The target is an HTH araC/xylS-type domain-containing protein from Pseudomonadota: MSRREFQRVRDYCYAHLGQPLSLQTLATLCGLSRFQFLRRFQQHTGMTPHAWLKRLRLEQACRLLSRPEYSVAQVAAEVGFYDQSHFSRAFRQAFAVAPSAW

The starting binder is a nanobody (VHH) of 114 residues: QVQLVESGGGLVQVGGSLRLSCVVSGSISSLLIIGWYRQAPGKRREMVADIGLLGVTQYAGSVKGRFTISRDNAKKTSYLQMNNVKPEDTGVYYCRLLLPRGYWGQGTQVTVSS

Here is the predicted structure of the unmutated complex.
Amino acid sequence: MSRREFQRVRDYCYAHLGQPLSLQTLATLCGLSRFQFLRRFQQHTGMTPHAWLKRLRLEQACRLLSRPEYSVAQVAAEVGFYDQSHFSRAFRQAFAVAPSAW
Amino acid sequence: QVQLVESGGGLVQVGGSLRLSCVVSGSISSLLIIGWYRQAPGKRREMVADIGLLGVTQYAGSVKGRFTISRDNAKKTSYLQMNNVKPEDTGVYYCRLLLPRGYWGQGTQVTVSS
Repeated sequence: MSRREFQRVRDYCYAHLGQPLSLQTLATLCGLSRFQFLRRFQQHTGMTPHAWLKRLRLEQACRLLSRPEYSVAQVAAEVGFYDQSHFSRAFRQAFAVAPSAW
Repeated sequence: QVQLVESGGGLVQVGGSLRLSCVVSGSISSLLIIGWYRQAPGKRREMVADIGLLGVTQYAGSVKGRFTISRDNAKKTSYLQMNNVKPEDTGVYYCRLLLPRGYWGQGTQVTVSS
């Protein structure tokens, strides 16, 4: 996976965080099958696309939680989590603190 | 303990360029989100740019297209490239860890003159 291909995937994911993102869509951006995409993405990043995307969502959540106009529920929705409970659990697992205490 | 040290500030002419550096040292195993903030006299500290571990950047609207944030994870360093600087860019520039939270640098002065 080239640096430009990776950057295209990254920028696409960041622009669409609040929506479902399929492996097929990401593979198509690179002109790859899903299997080729999974393998080359993991070689480039050291992560599966699912784990990588979850991390991207959580990092964006940290940025939004730093802003006073966002509630925890709004942040969870904005970054693409199913609901606040799933978001809070994932956030706590990643950062060892509840989003409300961030 | 964690320390952040900014450098590269100084006097720069309007339209000129300057590069700031922030070196992070201490007992932190990973630098997840590094940010740059600035404070002009009489104003509150405002976000300028930040960059996450995955390379995703965010910029204040007033600096987008002129400033570029980058990071070198091996050196635990963030860079803020300031191009086409304007008088309103004058202020003290702080490096901050947004994640983990609570760590700020001491600041470096940037002064834009005609």

The site is mostly helical. The target offers nonpolar surface at Tyr14, Trp52, Leu56, Cys62, Phe95 and Trp102, alongside the acidic Glu59, the polar Gln60 and Ser66, and the basic Arg10, Arg55, Arg63 and Arg67. Numbering runs sequentially along each chain and follows no antibody scheme. All structures and outcomes are computed rather than measured, with each effect judged by comparing predicted interfaces. Every step makes substitutions in the running best nanobody and is compared with it.

## Step 1: positions 32 and 99

With p.Leu32Ala/p.Leu99Gln, predicted binding is essentially unchanged. Binder Ala32 still rests against target Phe95. Binder Leu99 lies against target Cys62, Phe95 and Trp102, whereas glutamine only grazes Trp102. Binder Arg101 also loses its hold on that tryptophan, but new contacts, including a hydrogen bond from binder Gln58 to target Tyr14, may compensate. The starting design remains the running best.

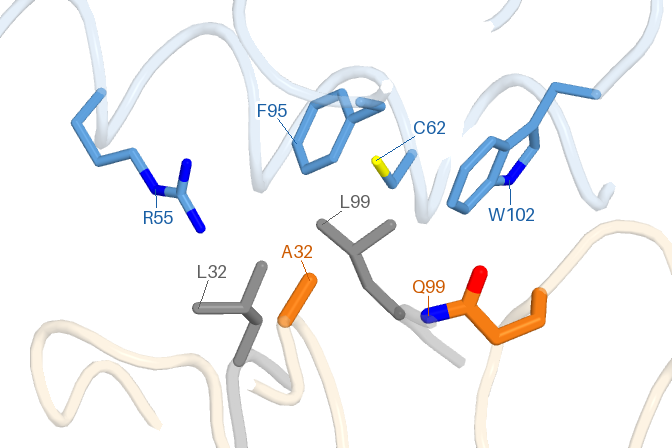
The p.Leu32Ala/p.Leu99Gln substitutions, with old side chains in gray, new ones in orange, and target Arg55, Cys62, Phe95 and Trp102 in blue. Here and below, any dashes link polar atoms that lie close in one sampled model; only those that persist from model to model count as bonds in the text.

## Step 2: positions 33 and 54

The pair p.Ile33Ala/p.Leu54Gln greatly reduces predicted binding. In the running best, binder Ile33 touches target Glu59, and binder Leu54 nestles among target Trp52, Arg55 and Leu56. The variant cannot be placed reliably. Shortening one hydrophobic side chain and making the other polar probably costs packing, though their effects cannot be separated.

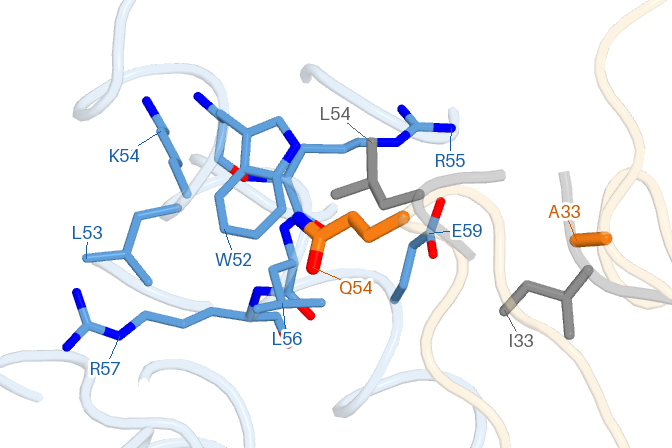
The p.Ile33Ala/p.Leu54Gln variant laid onto the earlier pose, near target Trp52, Arg55, Leu56 and Glu59.

## Step 3: positions 52 and 53

After p.Gly52Thr/p.Leu53Asn in CDR2, predicted binding is improved. Binder Gly52 hardly reaches the target, while threonine presses against target Glu59 and hydrogen-bonds to it. Binder Asn53 keeps the backbone hydrogen bond to that glutamate, and binder Leu54 gains one. A small hydroxyl-bearing side chain suits a neighbouring carboxylate, so threonine is a plausible contributor, although it is not tested alone. Both substitutions are carried forward.

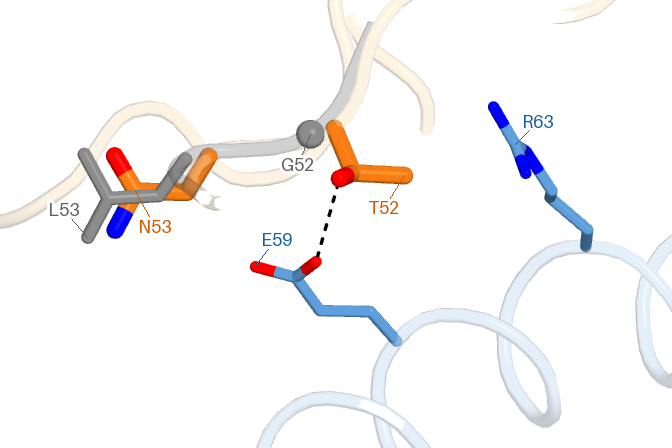
The p.Gly52Thr/p.Leu53Asn substitutions beside target Glu59 and Arg63.

## Step 4: positions 32 and 52

Introducing p.Leu32Met/p.Thr52Gln sharply reduces predicted binding. By now binder Leu32, in CDR1, lies against target Cys62, Phe95 and Trp102, while binder Thr52 holds target Glu59. No dependable arrangement emerges for the variant. Glutamine may be too long to reproduce threonine's hydrogen bond, and flexible methionine may fit the aromatic patch less well. Neither is kept.

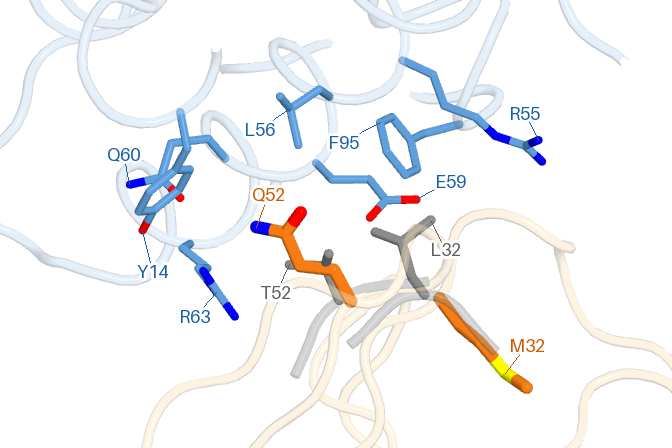
The p.Leu32Met/p.Thr52Gln substitutions among target residues including Glu59, Arg63 and Phe95.

## Step 5: positions 52 and 98

For p.Thr52Asn/p.Leu98Gln, predicted binding is greatly reduced. The pair replaces binder Thr52, a partner of target Glu59, and binder Leu98, which leans on target Arg63 and Ser66. The new contacts are uncertain because the complex is not modelled with confidence. Both amides can form hydrogen bonds, but they may lack the shape and nonpolar surface these positions need.

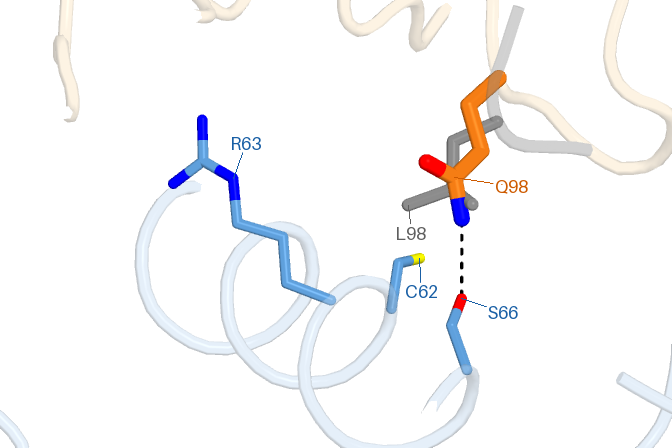
The p.Leu98Gln substitution near target Cys62, Arg63 and Ser66.

## Step 6: positions 30 and 100

The combination p.Ser30Ile/p.Pro100Gly leaves predicted binding about the same. Binder Ser30 has no stable contact, and isoleucine there only brushes target Arg55. Glycine gives up most of the contact between binder Pro100 and target Trp102, which suggests that this packing is dispensable. The design from step 3 remains the running best.

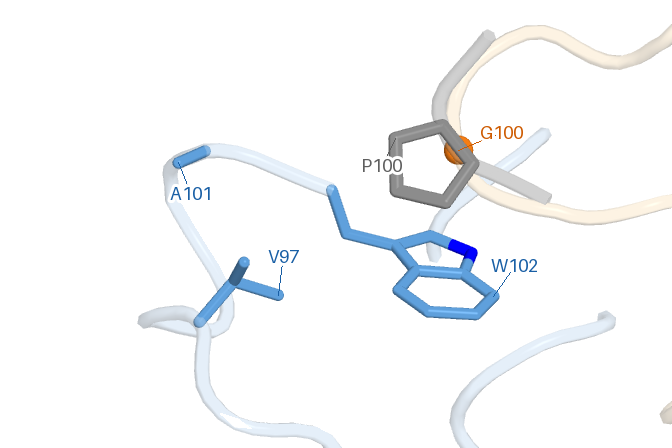
The p.Pro100Gly substitution beside target Val97, Ala101 and Trp102.

## Step 7: positions 51 and 100

With p.Ile51Asn/p.Pro100Lys, predicted binding is reduced. Binder position 51 only skims target Arg63 before and after, while binder Lys100 keeps proline's contact with target Trp102 and adds target Ala101. These contacts do not explain the decline. Asparagine might disturb the nanobody's own packing, or lysine's charge might be unwelcome at an arginine-rich site.

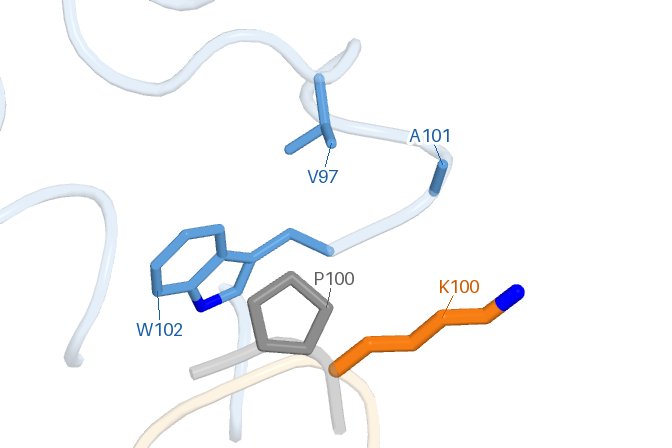
The p.Pro100Lys substitution with target Val97, Ala101 and Trp102.

## Step 8: positions 54 and 100

Making p.Leu54Ile/p.Pro100Arg strongly reduces predicted binding. Beforehand, binder Leu54 fits against target Trp52, Arg55, Leu56 and Glu59, and binder Pro100 against target Trp102. Afterwards the nanobody has no reliable placement. Isoleucine is also hydrophobic but branches closer to the backbone, so shape may matter at position 54, although the bulky, charged arginine could equally be responsible.

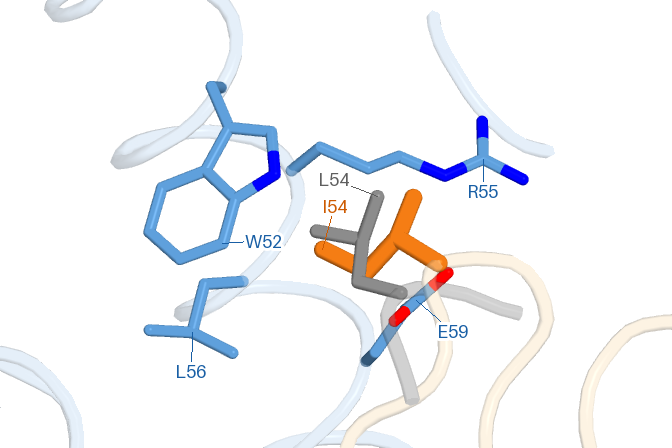
The p.Leu54Ile substitution among target Trp52, Arg55, Leu56 and Glu59.

## Step 9: positions 56, 57 and 58

The triple substitution p.Val56Phe/p.Thr57Ser/p.Gln58Glu improves predicted binding. Binder Val56 touches target Arg10 and Tyr14; phenylalanine also reaches target Trp52 and Leu56, and keeps the backbone hydrogen bond to target Arg63. Binder Gln58 simply rests on that arginine, whereas glutamate adds salt bridges with target Arg63 and Arg67 and hydrogen bonds to target Tyr14 and Gln60. Binder position 57 stays marginal.

Fuller packing and complementary charge are both likely contributors, though neither is isolated. All three substitutions enter the running best.

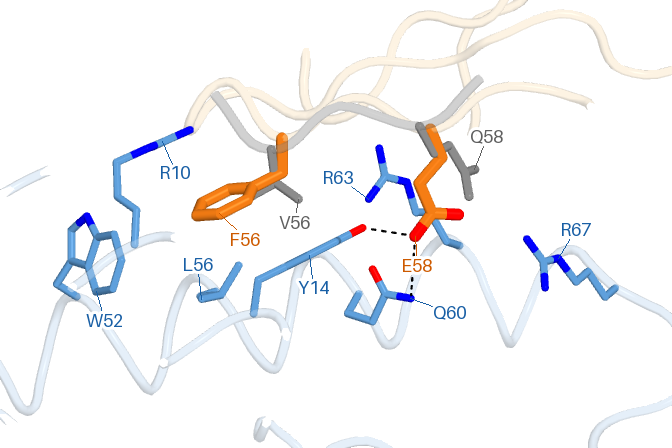
The p.Val56Phe/p.Gln58Glu substitutions with target Arg10, Tyr14, Trp52, Leu56, Gln60, Arg63 and Arg67.

## Step 10: positions 52 and 56

After p.Thr52Phe/p.Phe56Tyr, predicted binding is greatly reduced, and the modelled complex becomes unreliable. A phenyl ring cannot supply the hydrogen bond that binder Thr52 makes to target Glu59, and it needs much more room. Tyrosine at binder position 56 adds a hydroxyl to a ring that lies against target Trp52 and Leu56, where a polar group may be costly. Either could account for the loss.

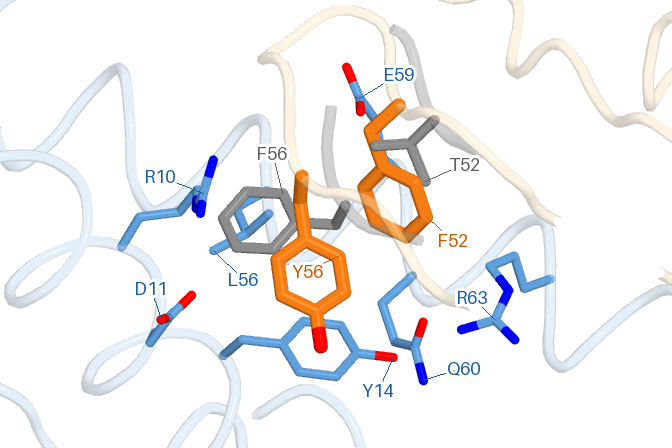
The p.Thr52Phe/p.Phe56Tyr substitutions near target Arg10, Tyr14, Leu56 and Glu59.

## Step 11: positions 53, 54 and 58

Together, p.Asn53Arg/p.Leu54Trp/p.Glu58Leu reduce predicted binding by a large margin. Binder Arg53 loses the backbone hydrogen bond to target Glu59 and brings a positive charge close to target Arg55. Binder Leu58 still touches target Arg63 but forfeits glutamate's salt bridges and hydrogen bonds.

Binder Trp54 reaches target Phe6, Thr45 and Met47 while leaving target Arg55 and Glu59, and binder Thr52 switches its hydrogen bond from target Glu59 to Tyr14. The new hydrophobic contacts apparently cannot make up for the disrupted polar network.

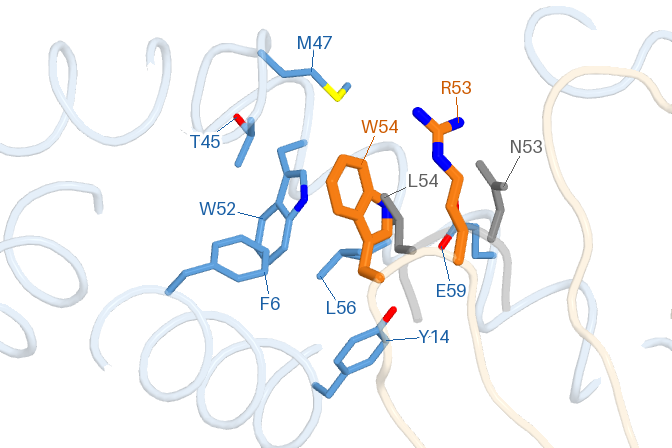
The p.Asn53Arg/p.Leu54Trp substitutions among target residues including Phe6, Thr45, Met47, Trp52 and Glu59.

## Step 12: positions 52 and 100

With p.Thr52Arg/p.Pro100Ile, predicted binding is severely reduced. Binder Thr52 and Pro100 contact target Glu59 and Trp102 respectively, but their replacements cannot be located with confidence. Arginine might seem a natural partner for glutamate, yet it may be too long for a space that suits threonine. Isoleucine could also contribute by altering CDR3. The design from step 9 remains the running best.

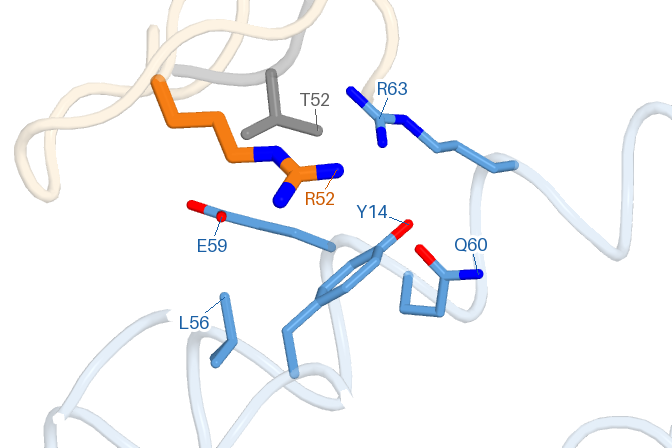
The p.Thr52Arg substitution near target Tyr14, Leu56, Glu59, Gln60 and Arg63.

## Step 13: positions 100 and 102

The CDR3 pair p.Pro100Gly/p.Gly102Ser improves predicted binding. Binder Gly100 retains only a trace of proline's contact with target Trp102, and binder position 102 has no lasting contact as either glycine or serine. Nearby, binder Leu98 gains packing against target Ser66.

The direct contacts explain little, so a shift in loop shape is one possible cause. The same glycine brings no gain in step 6, with a different companion and background, and cannot be credited alone. Both substitutions are carried forward.

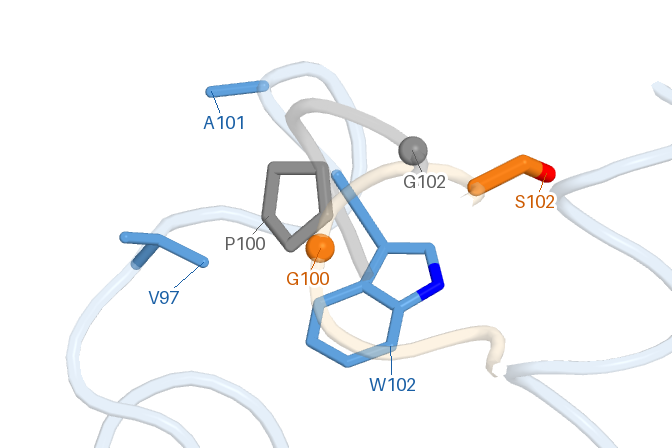
The p.Pro100Gly/p.Gly102Ser substitutions with target Val97, Ala101 and Trp102.

## Step 14: positions 53 and 56

For p.Asn53Ser/p.Phe56Trp, predicted binding is sharply reduced. Binder Asn53 now only grazes target Glu59, and serine forms a hydrogen bond there. However, tryptophan keeps only target Tyr14 among phenylalanine's packing partners, losing Arg10, Trp52 and Leu56. Binder Leu54 and Gly55 also lose their backbone hydrogen bonds to target Arg10, suggesting that the larger ring displaces the loop.

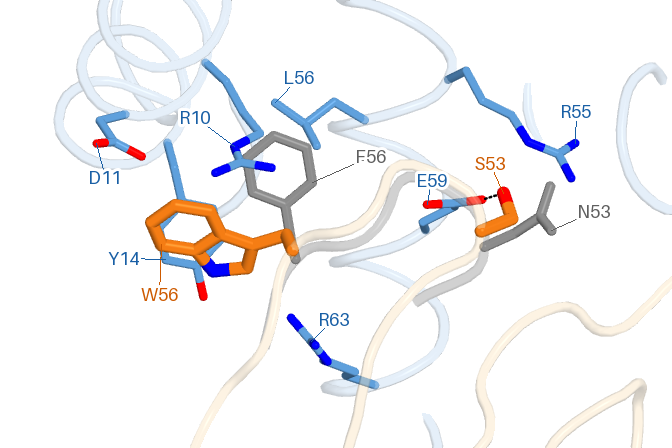
The p.Asn53Ser/p.Phe56Trp substitutions beside target Arg10, Tyr14, Leu56 and Glu59.

## Step 15: positions 56, 57 and 100

Applying p.Phe56Val/p.Ser57Thr/p.Gly100Arg greatly reduces predicted binding. Valine at binder position 56 no longer reaches target Trp52 and Leu56, and binder Leu54 loses its backbone hydrogen bond to target Arg10. Binder Thr57 stays peripheral, while binder Arg100 meets target Val97. The lost packing mirrors the gain in step 9 and supports a role for phenylalanine, although the added positive charge may also hurt.

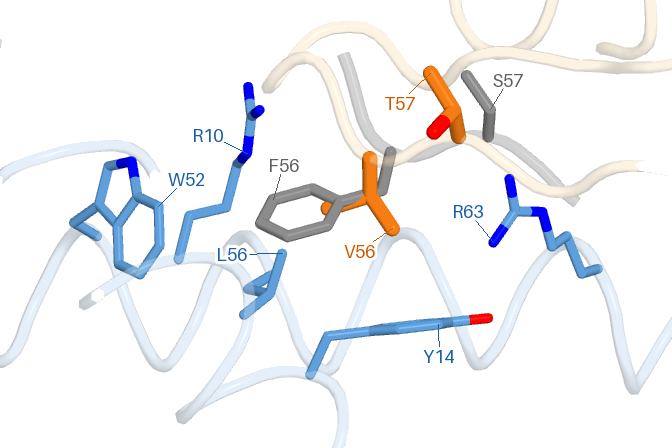
The p.Phe56Val/p.Ser57Thr substitutions with target Arg10, Tyr14, Trp52, Leu56 and Arg63.

## Step 16: positions 51, 54 and 98

Following p.Ile51Pro/p.Leu54Asn/p.Leu98Asn, predicted binding is strongly reduced, and no trustworthy pose is found. Asparagine is probably a poor stand-in for binder Leu54 against target Trp52 and Leu56, and it may also weaken the contact between binder position 98 and target Ser66. Binder Ile51 scarcely meets target Arg63, but proline could distort the strand leading into CDR2. None of these substitutions is kept.

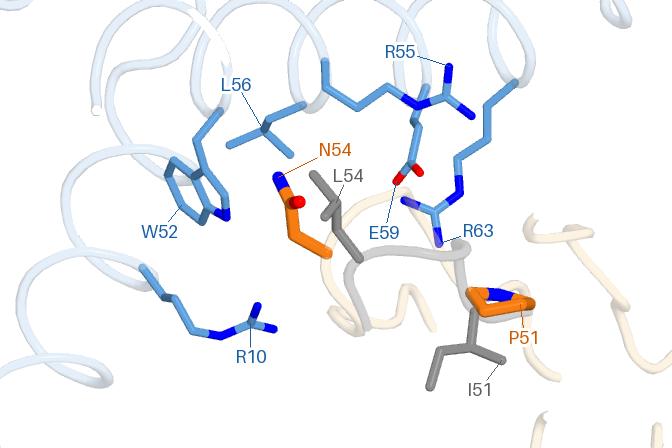
The p.Ile51Pro/p.Leu54Asn substitutions laid onto the earlier pose, near target Trp52, Arg55, Leu56, Glu59 and Arg63.

## The resulting design

The overall best is the design from step 13, which carries p.Gly52Thr/p.Leu53Asn/p.Val56Phe/p.Thr57Ser/p.Gln58Glu/p.Pro100Gly/p.Gly102Ser. Its predicted binding is greatly improved over the start, and its interface is modelled with confidence.

Its sequence is: QVQLVESGGGLVQVGGSLRLSCVVSGSISSLLIIGWYRQAPGKRREMVADITNLGFSEYAGSVKGRFTISRDNAKKTSYLQMNNVKPEDTGVYYCRLLLGRSYWGQGTQVTVSS

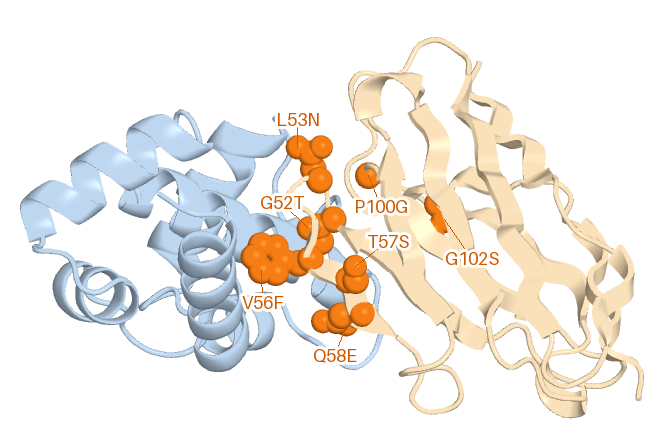
The whole final complex, with the target in pale blue, the binder in pale orange and the side chains that differ from the start as orange spheres.

## What this target wants

The predictions favor an interface carried by CDR2. At binder position 52, they favor a compact threonine that hydrogen-bonds to target Glu59. Binder Leu54 and Phe56 provide hydrophobic side chains sized to cover target Trp52 and Leu56, while an acidic residue at binder position 58 pairs with target Arg63 and hydrogen-bonds to target Tyr14 and Gln60. Backbone hydrogen bonds tie this loop to target Arg10, Glu59 and Arg63, and binder Asp50 adds a salt bridge to the last of these.

Around that core, binder Leu32, Ile33 and Leu98 supply nonpolar packing, with Leu32 covering target Cys62, Phe95 and Trp102. Binder position 100 can do without a side chain.

The predictions disfavor variants with side chains larger than threonine at binder position 52, polar or differently shaped replacements for Leu54, rings larger than phenylalanine at 56, amides at 98, loss of the acid at 58, or positive charge at 53 or 100. Because every substitution is tested alongside others, these preferences are inferences, but together they point to closely fitted hydrophobic side chains surrounded by polar groups that complement the target's charges.